User: The target is UPF0301 protein CL908_01355, from bacteria.

Target sequence: MSRSELCSSLLVAMPQLSDPNFRRAVVLLVHHDAESTFGLVLNRDVELSVRELCESLEFHWNGHPTAEVNWGGPVESNIGWLLFQDDLDTVLAEEVEDGQVSRLEGELCFAGSMDVLRQLAEHPPSDLRIFLGYAGWGSGQLESELAQGAWVVAPLSPEVVFDIPNDEMWDHVLRAMKIDPATLISTAGVH

Starting minibinder sequence: MIEFDLEKLSKKYGKFGEFLEKQEKINEEAARKGSPPGEIAVNPKIMKEFRKRLEKILEELSR

Folding the sequences together gives this model.
């Protein structure tokens, strides 16, 4: 079952990926099945604070004042997505009952609804990331790219999603898999 | 879904607007060259198919 084996995995971009959107990218696979794959780039910043984003929606952000929005990928940049940890705190009990929150693995949750965003902005959990845009693959596309060596597949770790800085994440995941990033950079002709 | 007005955001927040302009140029370049090993990021068919699947999931959850 290709869906269950790749869902909630990390894709780590190899240097042979020439698309600048994915240079040194770490991508969380949220959904994978025979027809399509959906992922969020984890380690790309945008120049927009969460407070500024929430102000555009006319509500207040009660979290860390310097929290920044992330770039989830080049597709539909006007669509927002949420990754957060819900350790069964009551902040989202009603939203989980409504099915507006999906559990990816353990306490890691994914959502894309305005009601969830509004609730999290009012009572932010300590582990919350907000993304604009996403990455997508068509039928068989990811499997072909894996076969060509474009990606290394790493296990999902909430520590990677929430605790590792974006500019350290690519190196961190590779080292956790016993791959020395320096050997990849020196041989790939990275600018 | 969480939808934003990128045009209004870009006008109000200049650095974000500059980021979007740079990103559009990157996407145009990638589409023109055809990114090996394939077209990872800008396949409209994948986006449309995923969007429909997500909308169906959301409809079922709101019953």
């Amino acid at each position: 079952m290709s869906r269950s084996e790749l869902c909630s995995s990390l894709l780590v971009a190899m240097p042979q990926l020439s698309d600048p959107n994915f240079r040194r990218a770490v991508v969380l696979l949220v959904h994978h099945d025979a027809e399509s794959t959906f992922g969020l780039v984890l380690n790309r910043d945008v120049e927009l604070s969460v407070r500024e984003l929430c102000e555009s929606l006319e509500f207040h952000w009660n979290g860390h004042p310097t929290a920044e929005v992330n770039w989830g990928g080049p597709v539909e940049s006007n669509i927002g997505w949420l990754l957060f940890q819900d350790d069964l705190d009551t902040v989202l009990a009603e939203e989980v009952e409504d099915g507006q929150v999906s559990r990816l693995e353990g306490e890691l949750c994914f959502a894309g609804s305005m009601d969830v965003l509004r609730q999290l902005a009012e009572h932010p959990p300590s582990d919350l990331r907000i993304f604009l845009g996403y990455a997508g693959w068509g039928s068989g596309q990811l499997e072909s790219e894996l076969a060509q060596g474009a990606w290394v597949v790493a296990p999902l770790s909430p520590e990677v999603v929430f605790d590792i800085p974006n500019d350290e994440m690519w190196d961190h995941v590779l080292r956790a898999m016993k791959i020395d990033p320096a050997t990849l950079i020196s041989t790939a002709g990275v600018h | 879904m969480i939808e934003f007005d990128l045009e209004k955001l870009s006008k109000k927040y200049g650095k974000f607007g500059e980021f979007l302009e740079k990103q559009e140029k990157i996407n145009e370049e990638a589409a023109r060259k055809g990114s090996p090993p394939g077209e990872i990021a800008v396949n409209p068919k994948i986006m449309k198919e995923f969007r429909k699947r997500l909308e169906k999931i959301l409809e079922e959850l709101s019953r």

Expert: Every structure and outcome here is a computed prediction, not a laboratory measurement.

User: Does F16W improve this binder's affinity for the target?

Expert: No, predicted affinity drops sharply. F16, in the binder's second helix, lies against target E47, L48 and L132 and makes a backbone hydrogen bond with E47. With tryptophan there, no reliable bound arrangement emerges. The larger ring probably overfills a space suited to phenylalanine.

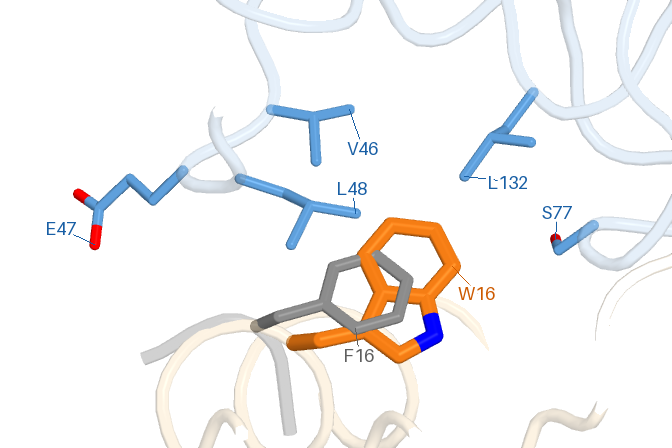
F16W beside target V46, E47, L48, S77 and L132, with the old side chain gray, the new one orange and target residues blue. Dashes in these pictures mark polar contacts in a single prediction; only those that persist from model to model count as bonds in the text.

User: True or false: the L61F variant would outperform the best design so far, still the starting one.

Expert: False, it is predicted to underperform. L61, near the end of the binder's fourth helix, has no consistent target contact. Phenylalanine reaches target S102 and F110, but binder M1 loses target W81 and binder I40 loses target W137. Accommodating the ring may shift the binder at the expense of contacts elsewhere.

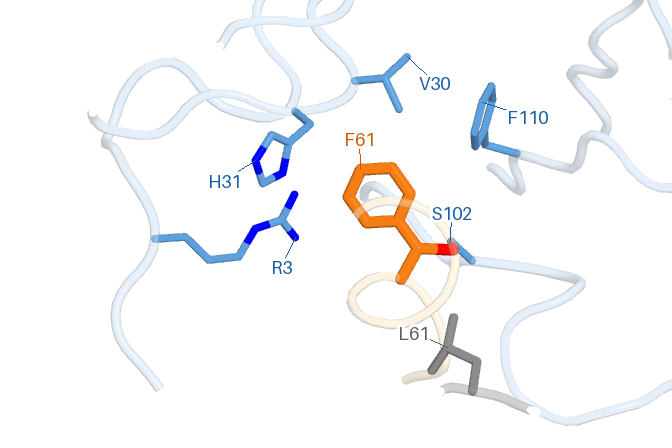
L61F near target V30, H31, S102 and F110, with the old binder laid onto the new pose.

User: If we swap in R51Y, does the binder hold onto the target any differently?

Expert: Yes, it is expected to lose some hold. R51, in the binder's fourth helix, forms a salt bridge with target E76. Tyrosine still rests against that glutamate but has no positive charge to offer, which likely explains the decline. Elsewhere, binder Q23 gains a hydrogen bond to target R44, while binder M1 parts from target W81.

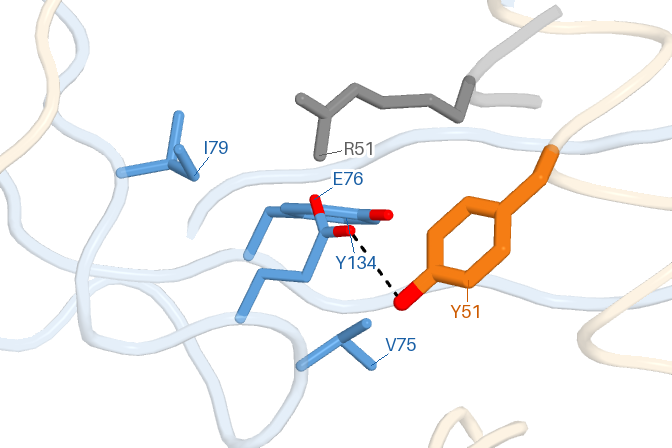
R51Y with target V75, E76, I79 and Y134.

User: What happens to affinity when I2E and L9R are introduced together?

Expert: Predicted affinity falls steeply. Binder I2 nestles among target residues including L82, M114 and L117, and its backbone hydrogen-bonds to target G80 and G112. L9, in the binder's first helix, meets target L48 and S56. The variant has no dependable bound pose. Burying charges in these largely oily sites is probably costly, though the blame cannot be divided between the changes.

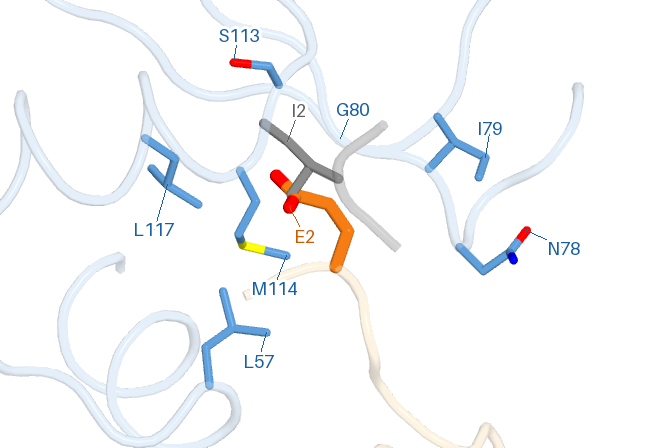
I2E near target I79, G80, M114 and L117, with the variant laid onto the earlier design's pose.

User: After A30E, does the binder bind more or less avidly?

Expert: Apparently neither; predicted binding looks unchanged. A30, in the binder's second helix, only grazes target D19. Glutamate makes fuller contact with target D19 and P20 but brings two negative charges together. The extra contact and the repulsion may cancel, and alanine stays.

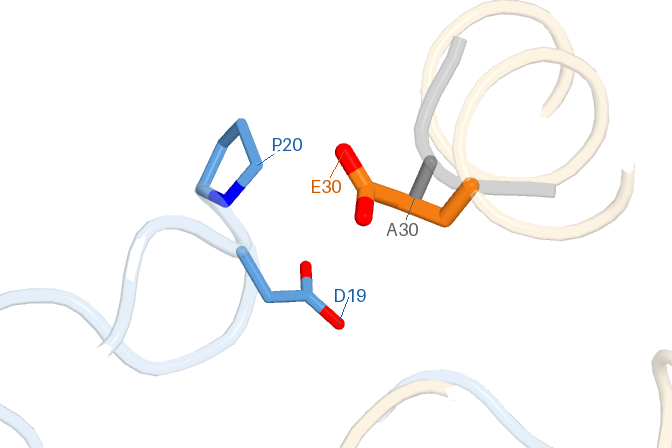
A30E beside target D19 and P20.

User: Does M47K improve affinity?

Expert: Yes, predicted affinity improves, and this becomes the best design so far. M47, in the binder's fourth helix, touches target V75 and E76, whereas lysine keeps only E76. No salt bridge appears, but a positive side chain plausibly suits this acidic spot better than a neutral one.

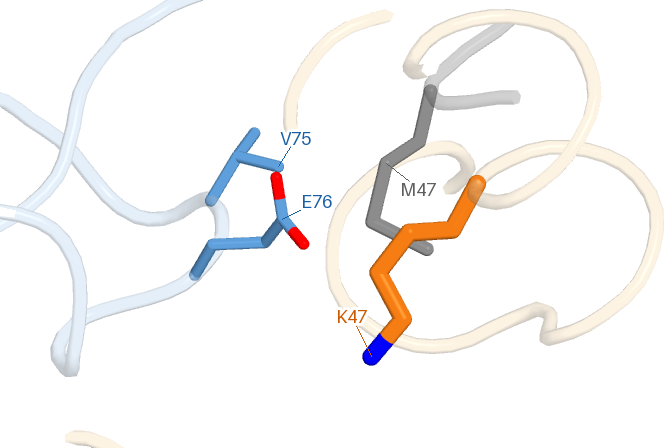
M47K beside target V75 and E76, with the old binder laid onto the new pose.

User: True or false: adding E3K would outperform the best design so far.

Expert: False, the two are predicted to tie. In the binder's opening loop, glutamate and lysine both lean on target I79, so the sign of the charge seems to matter little. Binder R51 also loses its close packing against target E76. The change is not kept.

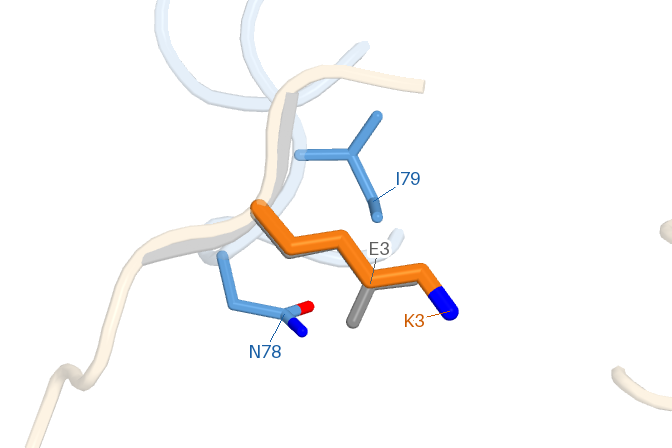
E3K beside target N78 and I79.

User: With A41F swapped in, does the binder hold on any differently?

Expert: Yes, its predicted hold weakens. A41, in the binder's third helix, fits against target P74 and V75, which phenylalanine only brushes. Binder S35 loses its hydrogen bond to target D19, although binder S62 gains a backbone one to target S102. The site seems to have room for a methyl group but not a ring.

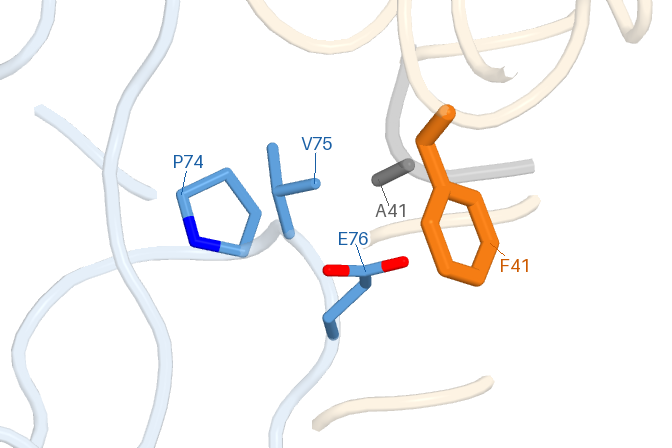
A41F with target P74, V75 and E76.

User: What does S35Y do to affinity?

Expert: Computed affinity holds steady. S35, in the loop before the binder's third helix, hydrogen-bonds to target D19. Tyrosine gives up that bond and spreads over target S18 and D19, while binder I40 and A41 lose touch with target W137 and V75, respectively. The trade looks even, and serine stays.

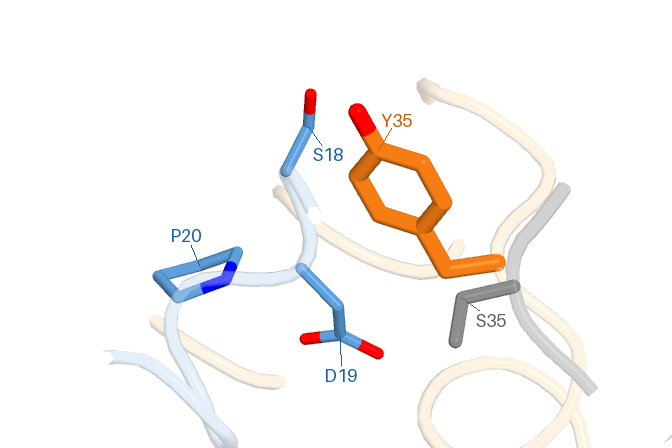
S35Y beside target S18, D19 and P20.

User: After E3A and R53K together, is binding more or less avid?

Expert: More avid, the prediction suggests, and both changes enter the best design so far. Binder E3 rests on target I79, while alanine just skims target L57, N78, I79 and M114. In the binder's fourth helix, R53 forms salt bridges with target D33 and E35 and a hydrogen bond to S36. Lysine instead bonds to the E35 backbone, still touching S36. These contacts do not explain the gain, and this variant alone cannot credit either change.

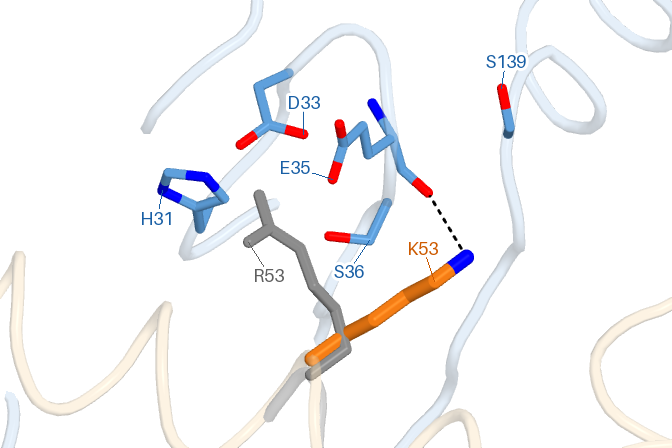
R53K with target H31, D33, E35, S36 and S139.

User: Does going back with K53R improve affinity?

Expert: No, predicted affinity is steady. Arginine replaces lysine's bond to the target E35 backbone with a salt bridge to that residue, and both touch target S36. Either positive side chain seems to serve, which points to E3A as the likelier source of the previous gain. Since lysine at binder position 3 makes no difference, alanine may help by being small or uncharged. K53 stays.

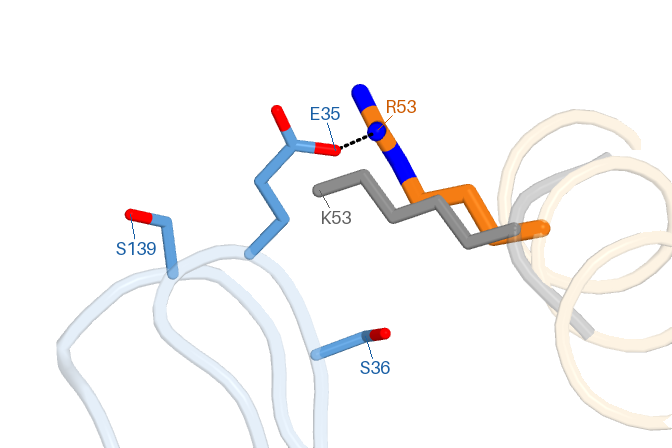
K53R with target E35, S36 and S139.

User: True or false: the I46A variant would outperform the best design so far.

Expert: True, it is predicted to outperform it, and the change is kept. Neither isoleucine nor alanine at this position in the binder's fourth helix makes a lasting target contact, so contacts offer no explanation. Alanine may favor the helix or let the binder settle differently.

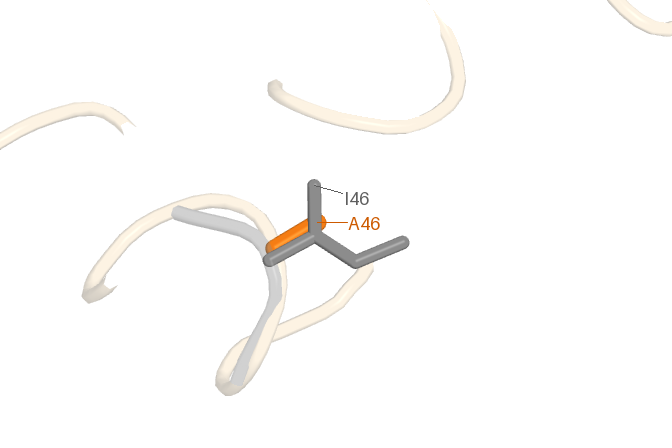
I46A, with no target residue close enough to be drawn.

User: If we swap in A30S and R51F, does the hold change?

Expert: Yes, the modelled hold is much weaker. Binder A30 lightly touches target D19, P20 and N21, and serine adds a hydrogen bond to D19. At binder position 51, phenylalanine lies against target E76 without arginine's salt bridge. Binder M1 also loses its backbone bond to target G112, and binder K33 and P36 leave target S18 and W137, respectively. The resemblance to R51Y makes the lost salt bridge a suspect, but A30S may contribute.

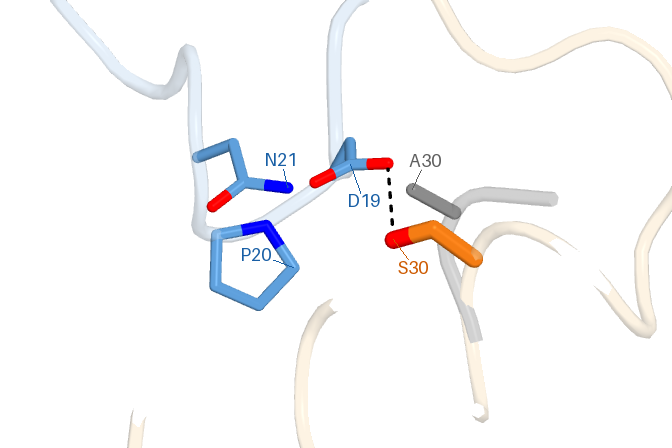
A30S beside target D19, P20 and N21.

User: What happens to affinity with Q23E?

Expert: Predicted affinity falls. Q23, in the binder's second helix, hydrogen-bonds to target N21 and R44 and rests on W71. Glutamate keeps W71 and forms a salt bridge with R44, but drops the N21 bond. Binder N27 loses its bond to the target P74 backbone, and binder E29 and K33 leave target P20 and S18, respectively. Glutamine can both donate and accept hydrogen bonds, which may matter more here than a charge pair.

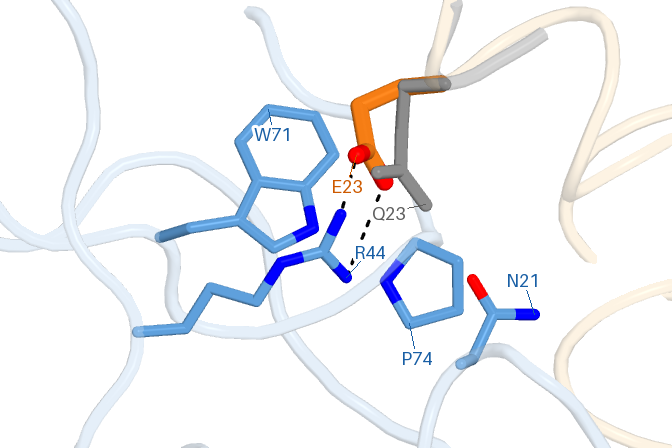
Q23E with target N21, R44, W71 and P74.

User: After K15F, does the binder bind more or less avidly?

Expert: Less avidly, according to the prediction. Lysine and phenylalanine at this spot in the binder's second helix both make only glancing contact with target E47, but the variant loses the packing of binder F16 against E47. The ring may unsettle its neighbor, or lysine may supply a loose attraction to the glutamate.

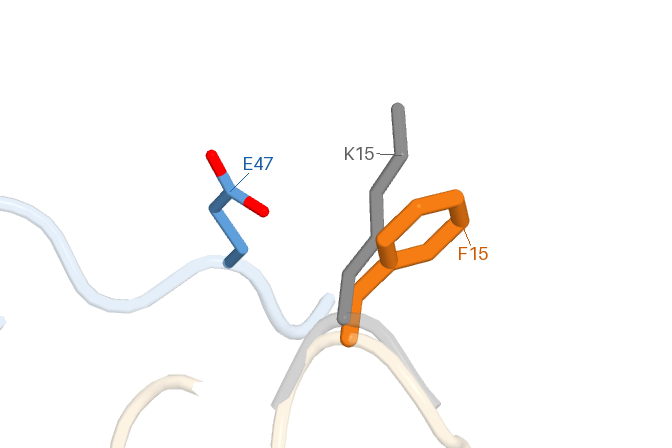
K15F beside target E47.

User: Does I26A improve affinity?

Expert: No, predicted affinity drops. I26, in the binder's second helix, covers target P20 and N21, which alanine scarcely reaches. Isoleucine's bulk is probably needed to fill the space against the proline ring.

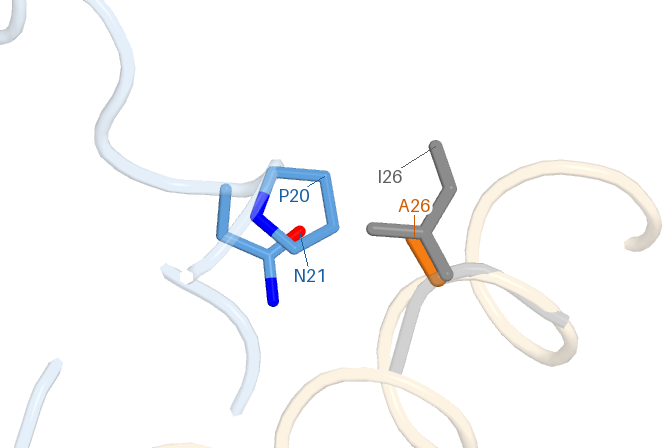
I26A beside target P20 and N21.

User: Which design is best overall?

Expert: The one carrying E3A, I46A, M47K and R53K. It has a confidently modelled interface and is predicted to bind far better than the start.

Final sequence: MIAFDLEKLSKKYGKFGEFLEKQEKINEEAARKGSPPGEIAVNPKAKKEFRKKLEKILEELSR

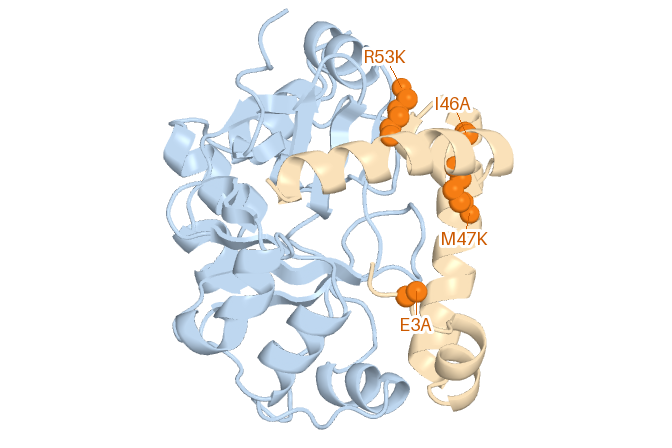
The final complex, with the target pale blue, the binder pale orange and side chains that differ from the start as orange spheres.

User: What does this target want from a binder?

Expert: The predictions favor well-fitted hydrophobic side chains along a broad interface. Binder I2, F4, L9 and F16 cover target L48, L53, L57, L82, M114, L117 and L132, and binder I26 covers target P20. Judging from contacts alone, binder F19 against target W71, P37, I40 and F50 against target W137, and L54 and L58 against target W81 also carry the interface.

Among polar residues, they favor positive binder side chains at 47 and 51 facing target E76, lysine or arginine at 53 near target E35, and glutamine at 23 between target N21 and R44. Alanine suits binder positions 41 and 46, and probably 3, while 30 and 35 tolerate some variation.

They argue against charging binder positions 2 and 9 together, enlarging F16, shrinking I26, making position 23 acidic, or placing aromatic rings at 15, 41, 51 or 61. A new contact or salt bridge is not enough when the rest of the modelled interface loosens.